Side-chain changes in a minibinder against a cyclophilin-like domain

The target was the cyclophilin-like domain-containing protein from Enterobacterales.

Target sequence: MKKSGLSLLLMANFVFPVNANVAAAQTNGENLMTIKMTIDRQSYTVELADNSAAKALIKQLPLTLTMEELNGNEKFADLMHPLPTSPTTPGIIHKGDVMLYGRETLVLFYATFHTTYRYTPIGRVVAADLLPEAVGHGGITVNFSKMK

Starting binder sequence: QDVEDLSTDELEALIEQLQQALQIIEAMARAVAKRKQQKQKQGDEDEAEEAEEELDALQEGRFSIARMIQKLEDELQAQQ

Modelled complex:
């Protein structure tokens, strides 16, 4: 029997797809805004936080950023135009989190770990399981653009 | 001193020193975070806020150092 209860739960969770959530974002619960992140021809959906920083970021798109490595768990780049801030202490960073340090440093996290630092939440990369392989260990060029 | 005036060996040595500084900052941040938690448990809000300000300064320092490392690595690459 390949169908354990735990495996079925995981399959059901994966089948609750990003596309359905994106399509329904304006009709249920929170209004979800999304943007596209492209690394080396691979595209990801980024679900944005409901705050002024994320809204201001949308107004600056499209952006092409050369993001540099830090700590083996994050890439960062400075934005040309600063964003409004609302810093929080997340305690735990999750793989795919996108955060703002200060007013202008955009940070893409590609690992899950504990942090002592404060960030303004920007968003979260959907389906980030393979993000570490996509970003690698060095600097990367990342394009952020509006969804159609 | 302009980064372009540094030799390959000087660039590599500075990068290594800055990477060591990042490790020191990480250790300091863990210590400050523990002190913040202790002060919060004791109800010492002014001391906890001072520790939070120290964490903010350490984070600014880590990004400043990371940017300098990036500049040195770009110059090292250009000299190849």
């Amino acid at each position: 029997m390949k169908k354990s209860g735990l495996s079925l739960l995981l399959m059901a969770n994966f089948v609750f797809p990003v596309n359905a959530n994106v399509a329904a974002a304006q009709t249920n619960g929170e209004n979800l805004m999304t943007i596209k992140m492209t690394i080396d021809r691979q595209s990801y959906t980024v679900e944005l936080a409901d705050n002024s920083a994320a809204k201001a970021l949308i107004k600056q798109l499209p952006l092409t950023l050369t993001m540099e490595e830090l700590n083996g768990n994050e890439k960062f780049a400075d934005l040309m135009h600063p964003l409004p801030t609302s810093p929080t202490t997340p305690g735990i960073i999750h793989k795919g989190d996108v955060m703002l340090y200060g007013r202008e440093t955009l940070v893409l996290f590609y690992a899950t770990f504990h942090t002592t630092y404060r960030y303004t939440p920007i968003g979260r990369v959907v389906a980030a399981d393979l993000l570490p392989e996509a970003v690698g260990h060095g600097g990367i060029t990342v394009n952020f653009s509006k969804m159609k | 001193q302009d980064v372009e005036d540094l030799s390959t060996d000087e660039l590599e040595a500075l990068i290594e020193q800055l990477q060591q500084a990042l490790q020191i900052i990480e250790a300091m941040a863990r210590a400050v975070a523990k002190r913040k938690q202790q002060k919060q448990k004791q109800g010492d809000e002014d001391e906890a806020e001072e520790a939070e300000e120290e964490l903010d300064a350490l984070q600014e320092g880590r990004f400043s150092i990371a940017r300098m490392i990036q500049k040195l690595e770009d110059e090292l690459q250009a000299q190849q």

All structures and binding outcomes described here were computed, and none was tested by experiment.

The first candidate made three changes in the binder's second helix: Gln59→Arg, Glu60→Asp and Arg67→Ile. Gln59 had packed against target Tyr101, Tyr117 and Tyr119 and hydrogen-bonded to the Arg118 backbone. The Glu60 backbone had bonded to target Tyr101, and Arg67 had engaged target Phe76, Asp78 and Thr105. Predicted binding was far weaker than in the starting design, which remained the reference, the best design so far. No reliable pose emerged, so the loss of these polar contacts was only a possible cause.

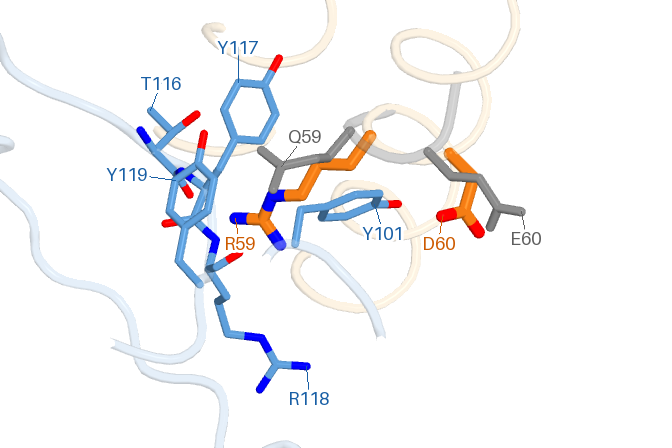
Gln59→Arg and Glu60→Asp are overlaid on the earlier pose near target Tyr101, Tyr117 and Arg118, with old side chains gray, new ones orange and target residues blue. Each close-up shows one of several predicted models, with close polar atoms joined by dashes; the description keeps to bonds found in a majority of the models.

The second candidate, Glu73→Arg, altered a second-helix residue with no persistent target contact. Grafting it onto the reference greatly improved the predicted grip, and it was carried forward. Arg73 also lacked a persistent partner, so the contacts did not explain the gain. A positive charge may have better suited the acidic surface around target Glu68.

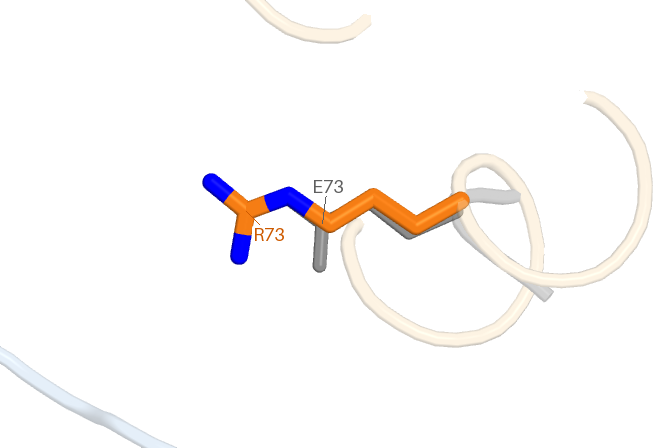
Glu73→Arg is shown, with no target residue near enough to draw.

The third candidate paired Leu22→Ile, in the first helix, with Arg62→Trp, in the second. Both original residues had rested on target Leu70, and Arg62 had also met target Tyr117 and formed a salt bridge with Glu74. According to the prediction, the binder became far worse at holding the target. Ile22 lost its contact, while Trp62 lay against target Leu70, Asn71 and Tyr117 without engaging Glu74. Aromatic bulk may have been poor compensation for that polar link.

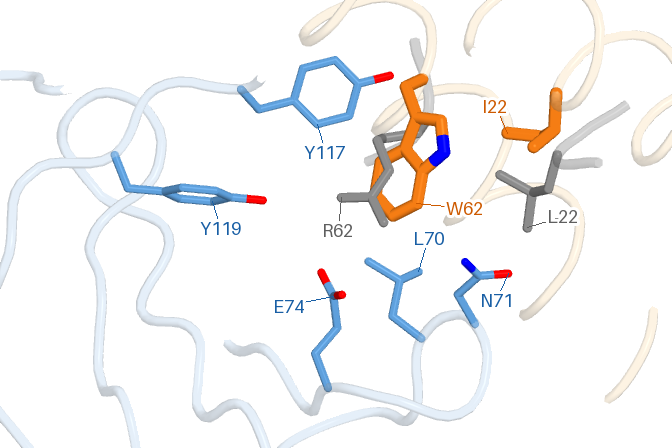
Arg62→Trp and Leu22→Ile appear beside target Leu70, Asn71, Glu74 and Tyr117.

The fourth candidate combined Glu60→Lys with Arg62→Tyr. Glu60 had packed against and hydrogen-bonded to target Tyr101, and Arg62 had bridged to target Glu74. In this variant, modelled binding was stronger, and it became the reference. The pose shifted, leaving Lys60 only grazing target Tyr101. Tyr62 packed among target Leu70, Asn71, Glu74 and Tyr117 and hydrogen-bonded to Asn71 and Glu74. A ring bearing a hydroxyl plausibly suited this partly polar site, although neither change was tested alone.

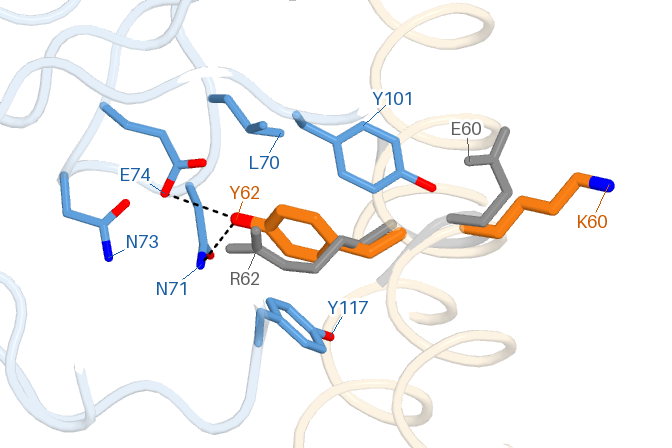
Arg62→Tyr and Glu60→Lys appear near target Asn71, Glu74 and Tyr101, with the old binder overlaid on the new pose.

The fifth candidate introduced Leu55→Met and Phe63→Leu in the second helix. Leu55 had brushed target Thr116 and Tyr117, whereas Phe63 had nestled among target Leu70, Tyr101, Thr105, Val107 and Tyr119. The pair greatly loosened the predicted grip and was discarded. The binder could not be placed with confidence, but leucine may have been too small to fill the ring's space.

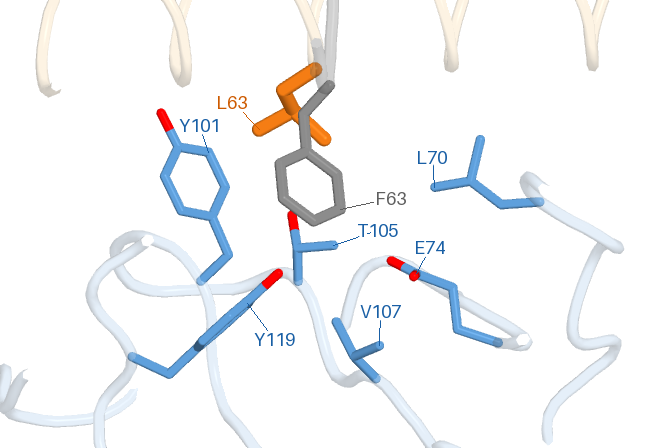
Phe63→Leu is overlaid on the earlier pose among target Leu70, Tyr101, Val107 and Tyr119.

The sixth candidate carried Leu22→Tyr and Gln59→Glu. Leu22 had lightly touched target Leu70, and Gln59 had met target Tyr101 and Tyr117 while bonding to the Arg118 backbone. The binder was predicted to hold the target far less well. No dependable pose was available. Glutamate would have placed a charge between aromatic rings and removed a hydrogen-bond donor, though the bulky tyrosine could also have interfered.

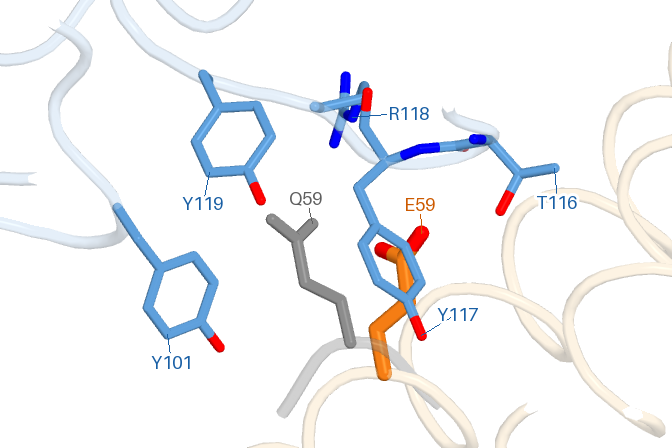
Gln59→Glu is overlaid on the earlier pose near target Tyr101, Tyr117 and Arg118.

The seventh candidate, Glu26→Ile, replaced a first-helix residue that had skimmed target Asn71 and Tyr117. Computed binding was far weaker than in the reference. Ile26 made the same faint contacts, but the pose moved and binder Gln70 lost its hydrogen bond to target Glu68. This edge of the interface may have preferred a polar residue, although the local contacts explained little.

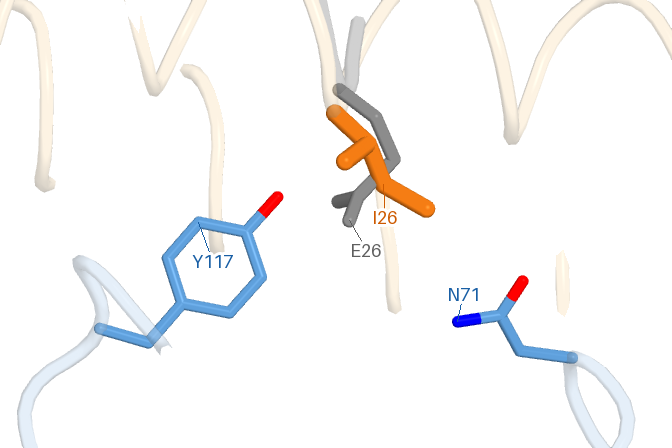
Glu26→Ile appears beside target Asn71 and Tyr117.

The eighth candidate joined Phe63→Trp to Arg73→Lys. Phe63 had occupied the largely hydrophobic patch around target Val107, and Arg73 by now bonded to the backbone of target Glu69. Adding these changes left the predicted grip about the same, and the reference was retained. In a shifted pose, Trp63 kept the old ring's partners and added target Phe76, while Lys73 formed a salt bridge with target Glu68. Losses elsewhere, including binder Tyr62's packing against target Asn71, may have offset these gains.

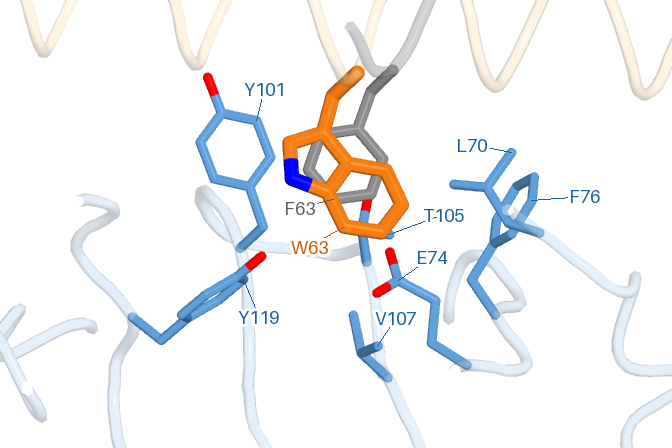
Phe63→Trp appears among target Leu70, Phe76, Tyr101 and Val107.

The ninth candidate made the second-helix changes Asp56→Lys and Tyr62→Phe. Asp56 had formed a salt bridge with target Arg118, and Tyr62 had hydrogen-bonded to target Asn71 and Glu74. By the prediction, the binder was far worse at holding the target, and no trustworthy pose was found. Repulsion between lysine and arginine, removal of the tyrosine hydroxyl, or both could have been responsible.

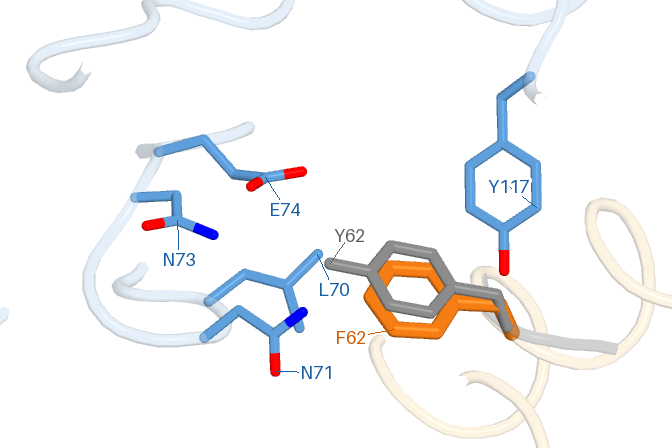
Tyr62→Phe appears near target Leu70, Asn71, Glu74 and Tyr117.

The tenth candidate combined Ala29→Pro in the first helix with Leu58→Glu and Ala66→Asp in the second. Ala29 had rested on target Tyr117, which Leu58 grazed, and Ala66 had lain against target Leu70 and Phe76. Predicted binding in this variant was far weaker. Its pose was uncertain, but proline tends to disrupt helices, and an aspartate would probably have been costly to bury against nonpolar side chains.

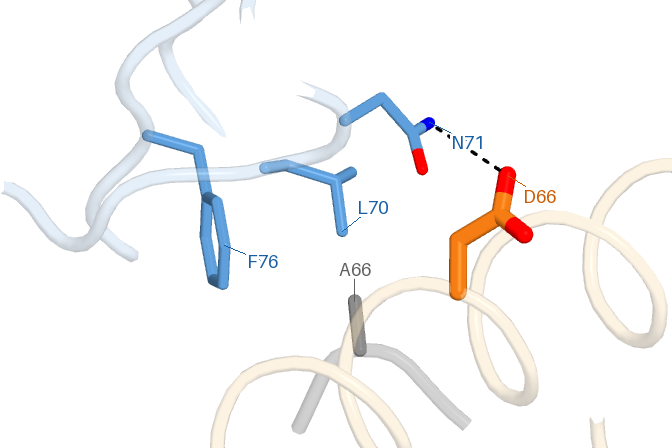
Ala66→Asp appears beside target Leu70, Asn71 and Phe76.

The eleventh candidate carried Arg30→Glu and Arg67→Lys. Arg30, in the first helix, had no lasting target contact, while Arg67 had a salt bridge to target Asp78 and a hydrogen bond to Thr105. Grafting the pair onto the reference improved the modelled grip, and both changes were kept. The pose shifted, and Lys67 preserved both polar links while packing against target Phe76, as binder Gln70 now did too. The slimmer lysine may have fitted better, though a contribution from Glu30 could not be excluded.

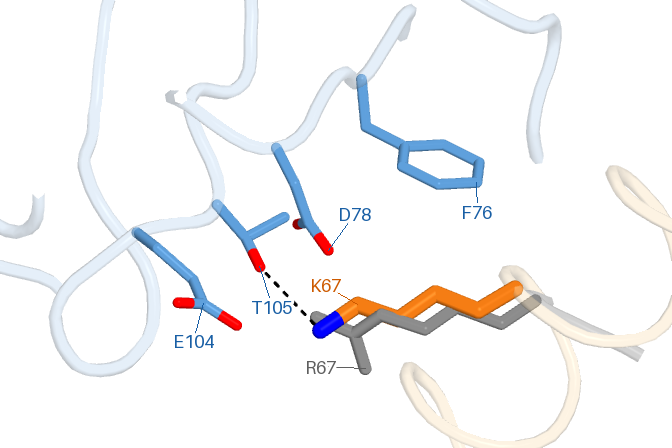
Arg67→Lys appears with target Phe76, Asp78 and Thr105.

The twelfth candidate altered the second helix with Glu52→Asp, Ala66→Gly and Arg73→Glu. On the target, Glu52 had paired with Arg118, Ala66 had contacted Leu70 and Phe76, and Arg73 had bonded to the Glu69 backbone. The binder was predicted to hold the target less well than the reference did. The shorter Asp52 lost the salt bridge, Gly66 scarcely reached its partners, and Glu73 sat near the like charge of target Glu68. Each could have contributed.

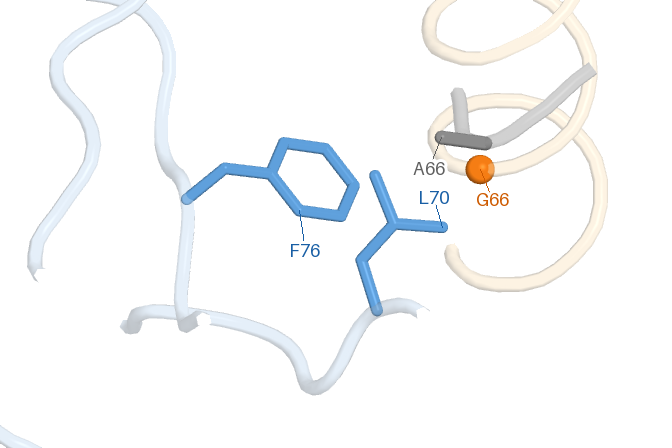
Ala66→Gly appears beside target Leu70 and Phe76.

The thirteenth candidate paired Ala33→Met, in the first helix, with Lys67→Arg. Ala33 had touched target Thr116, and Lys67 had engaged target Phe76, Asp78 and Thr105. Computed binding was far weaker than in the reference. Met33 still met target Thr116, and Arg67 kept the polar links but lost the packing against target Phe76. This again suggested a preference for lysine, although the larger methionine may have carried its own cost.

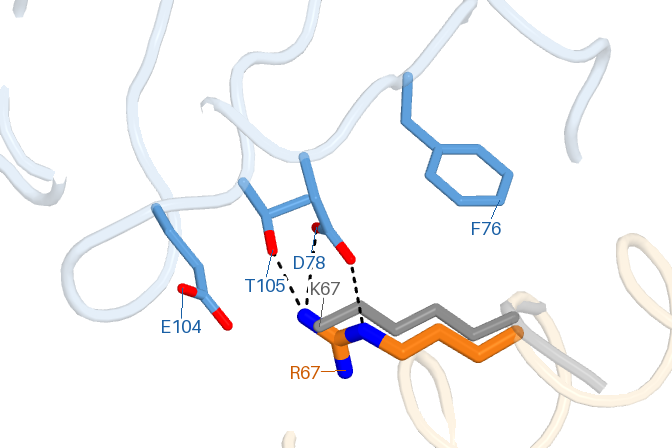
Lys67→Arg appears with target Phe76, Asp78 and Thr105.

The fourteenth candidate introduced Glu26→Asp and Tyr62→Leu. Both original residues had hydrogen-bonded to target Asn71, and Tyr62 had also engaged target Leu70, Glu74 and Tyr117. Together the changes greatly loosened the predicted grip. Asp26 made only glancing contacts, and Leu62 retained only target Tyr117. Losing the hydrogen bonds around target Asn71 and Glu74 was a likely cause.

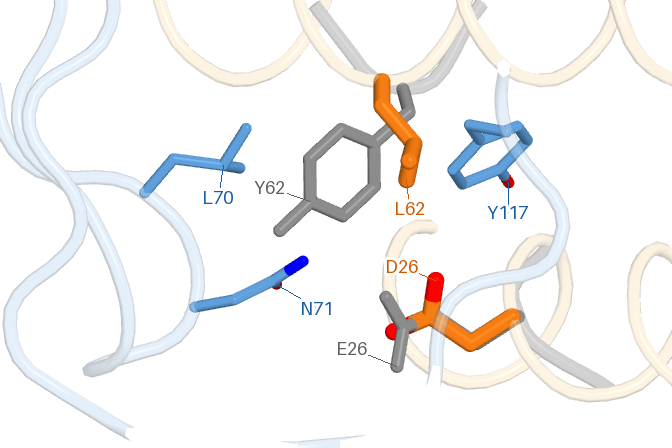
Tyr62→Leu and Glu26→Asp appear near target Leu70, Asn71 and Tyr117, with the old binder overlaid on the new pose.

The fifteenth candidate combined Leu22→Val, Glu26→Asn and the second-helix change Gln70→Ala. On the target, Leu22 had brushed Leu70, Glu26 had bonded to Asn71, and Gln70 had lain against Glu68 and Phe76. According to the prediction, the binder became better at holding the target, and it was adopted as the reference. Val22 remained peripheral, Asn26 hydrogen-bonded to target Tyr117, and Ala70 still touched target Glu68. The neutral amide or the helix-favoring alanine may have helped, but the three effects were not separated.

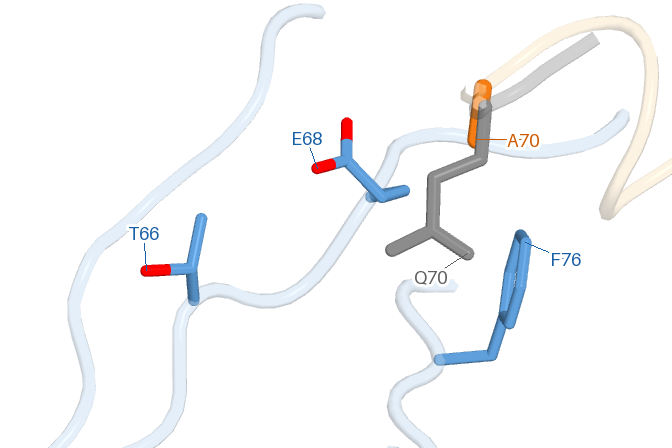
Gln70→Ala appears near target Thr66, Glu68 and Phe76.

The sixteenth candidate carried Tyr62→Phe and Phe63→Leu. Tyr62 had bonded to target Asn71 and Glu74, and Phe63 had filled the patch around target Val107. In this variant, modelled binding was far weaker. Phe62 kept most of the packing but neither hydrogen bond, and Leu63 reached only target Tyr101. These losses suggested roles for both the hydroxyl and the neighboring ring, without showing which mattered more.

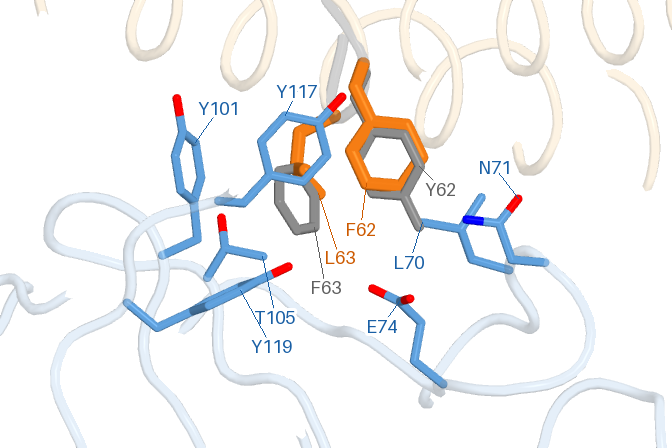
Tyr62→Phe and Phe63→Leu appear among target Leu70, Asn71, Glu74 and Tyr101.

The seventeenth candidate, Glu54→Gln, neutralized a second-helix residue with no regular target partner. It left the predicted grip essentially unchanged and was not carried forward. Gln54 found no partner either, so the charge there probably mattered little.

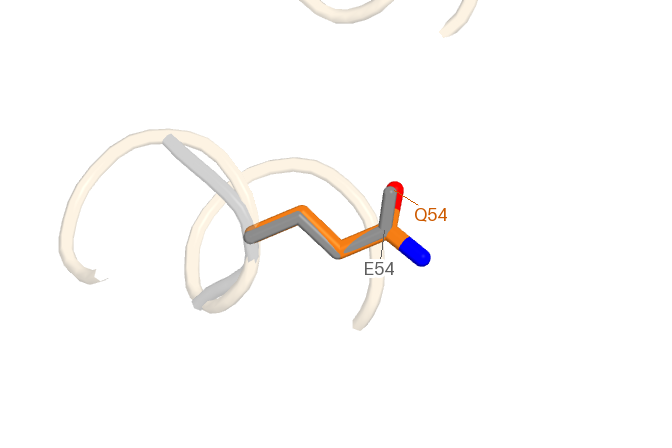
Glu54→Gln is shown, with no target residue near enough to draw.

The eighteenth candidate brought together Glu52→Leu, Leu58→Gln and Phe63→Val. On the target, Glu52 had bridged to Arg118, Leu58 had skimmed Tyr117, and Phe63 had covered the Val107 patch. The binder was predicted to be far worse at holding the target, and the reference stood. No credible pose was obtained, but removing a salt bridge and shrinking a central side chain were plausible causes.

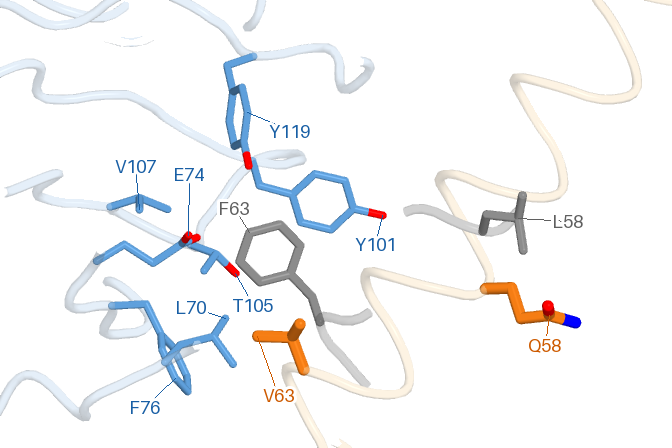
Phe63→Val and Leu58→Gln are overlaid on the earlier pose, with target Leu70, Tyr101, Val107 and Tyr119 drawn.

The best design overall was the fifteenth candidate, which had a confidently modelled interface and was predicted to bind far better than the starting design. It carried Leu22→Val, Glu26→Asn, Arg30→Glu, Glu60→Lys, Arg62→Tyr, Arg67→Lys, Gln70→Ala and Glu73→Arg.

Final binder sequence: QDVEDLSTDELEALIEQLQQAVQIINAMAEAVAKRKQQKQKQGDEDEAEEAEEELDALQKGYFSIAKMIAKLRDELQAQQ

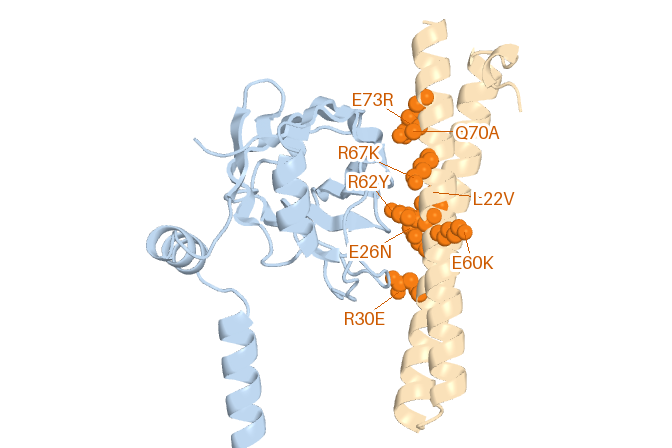
The final complex is shown with the target pale blue, the binder pale orange and the side chains that differ from the start as orange spheres.

The predictions favored an interface carried mainly by the binder's second helix. At its center were a tyrosine at position 62, hydrogen-bonding to target Asn71 and Glu74, and a large aromatic at 63, against target Leu70, Tyr101, Thr105, Val107 and Tyr119. Beside them, glutamine at 59 bonded to the backbone of target Arg118, and alanine at 66 fitted against target Leu70 and Phe76. The favored charges complemented the target's: acids at binder positions 52 and 56 for target Arg118, lysine at 67 for target Asp78, and a basic residue at 73 near target Glu68 and Glu69. The first helix added polar amides at 23 and 26 and alanines at 29 and 33, facing target Asn71, Thr116 and Tyr117.

The predictions disfavored isoleucine at binder position 26 and glutamate at 73. They also went against candidates that removed the hydroxyl at 62, put a smaller aliphatic residue at 63, introduced charge at 59 or 66, placed proline in the first helix, or disturbed the acids facing target Arg118, although these lessons rested on changes made in combination.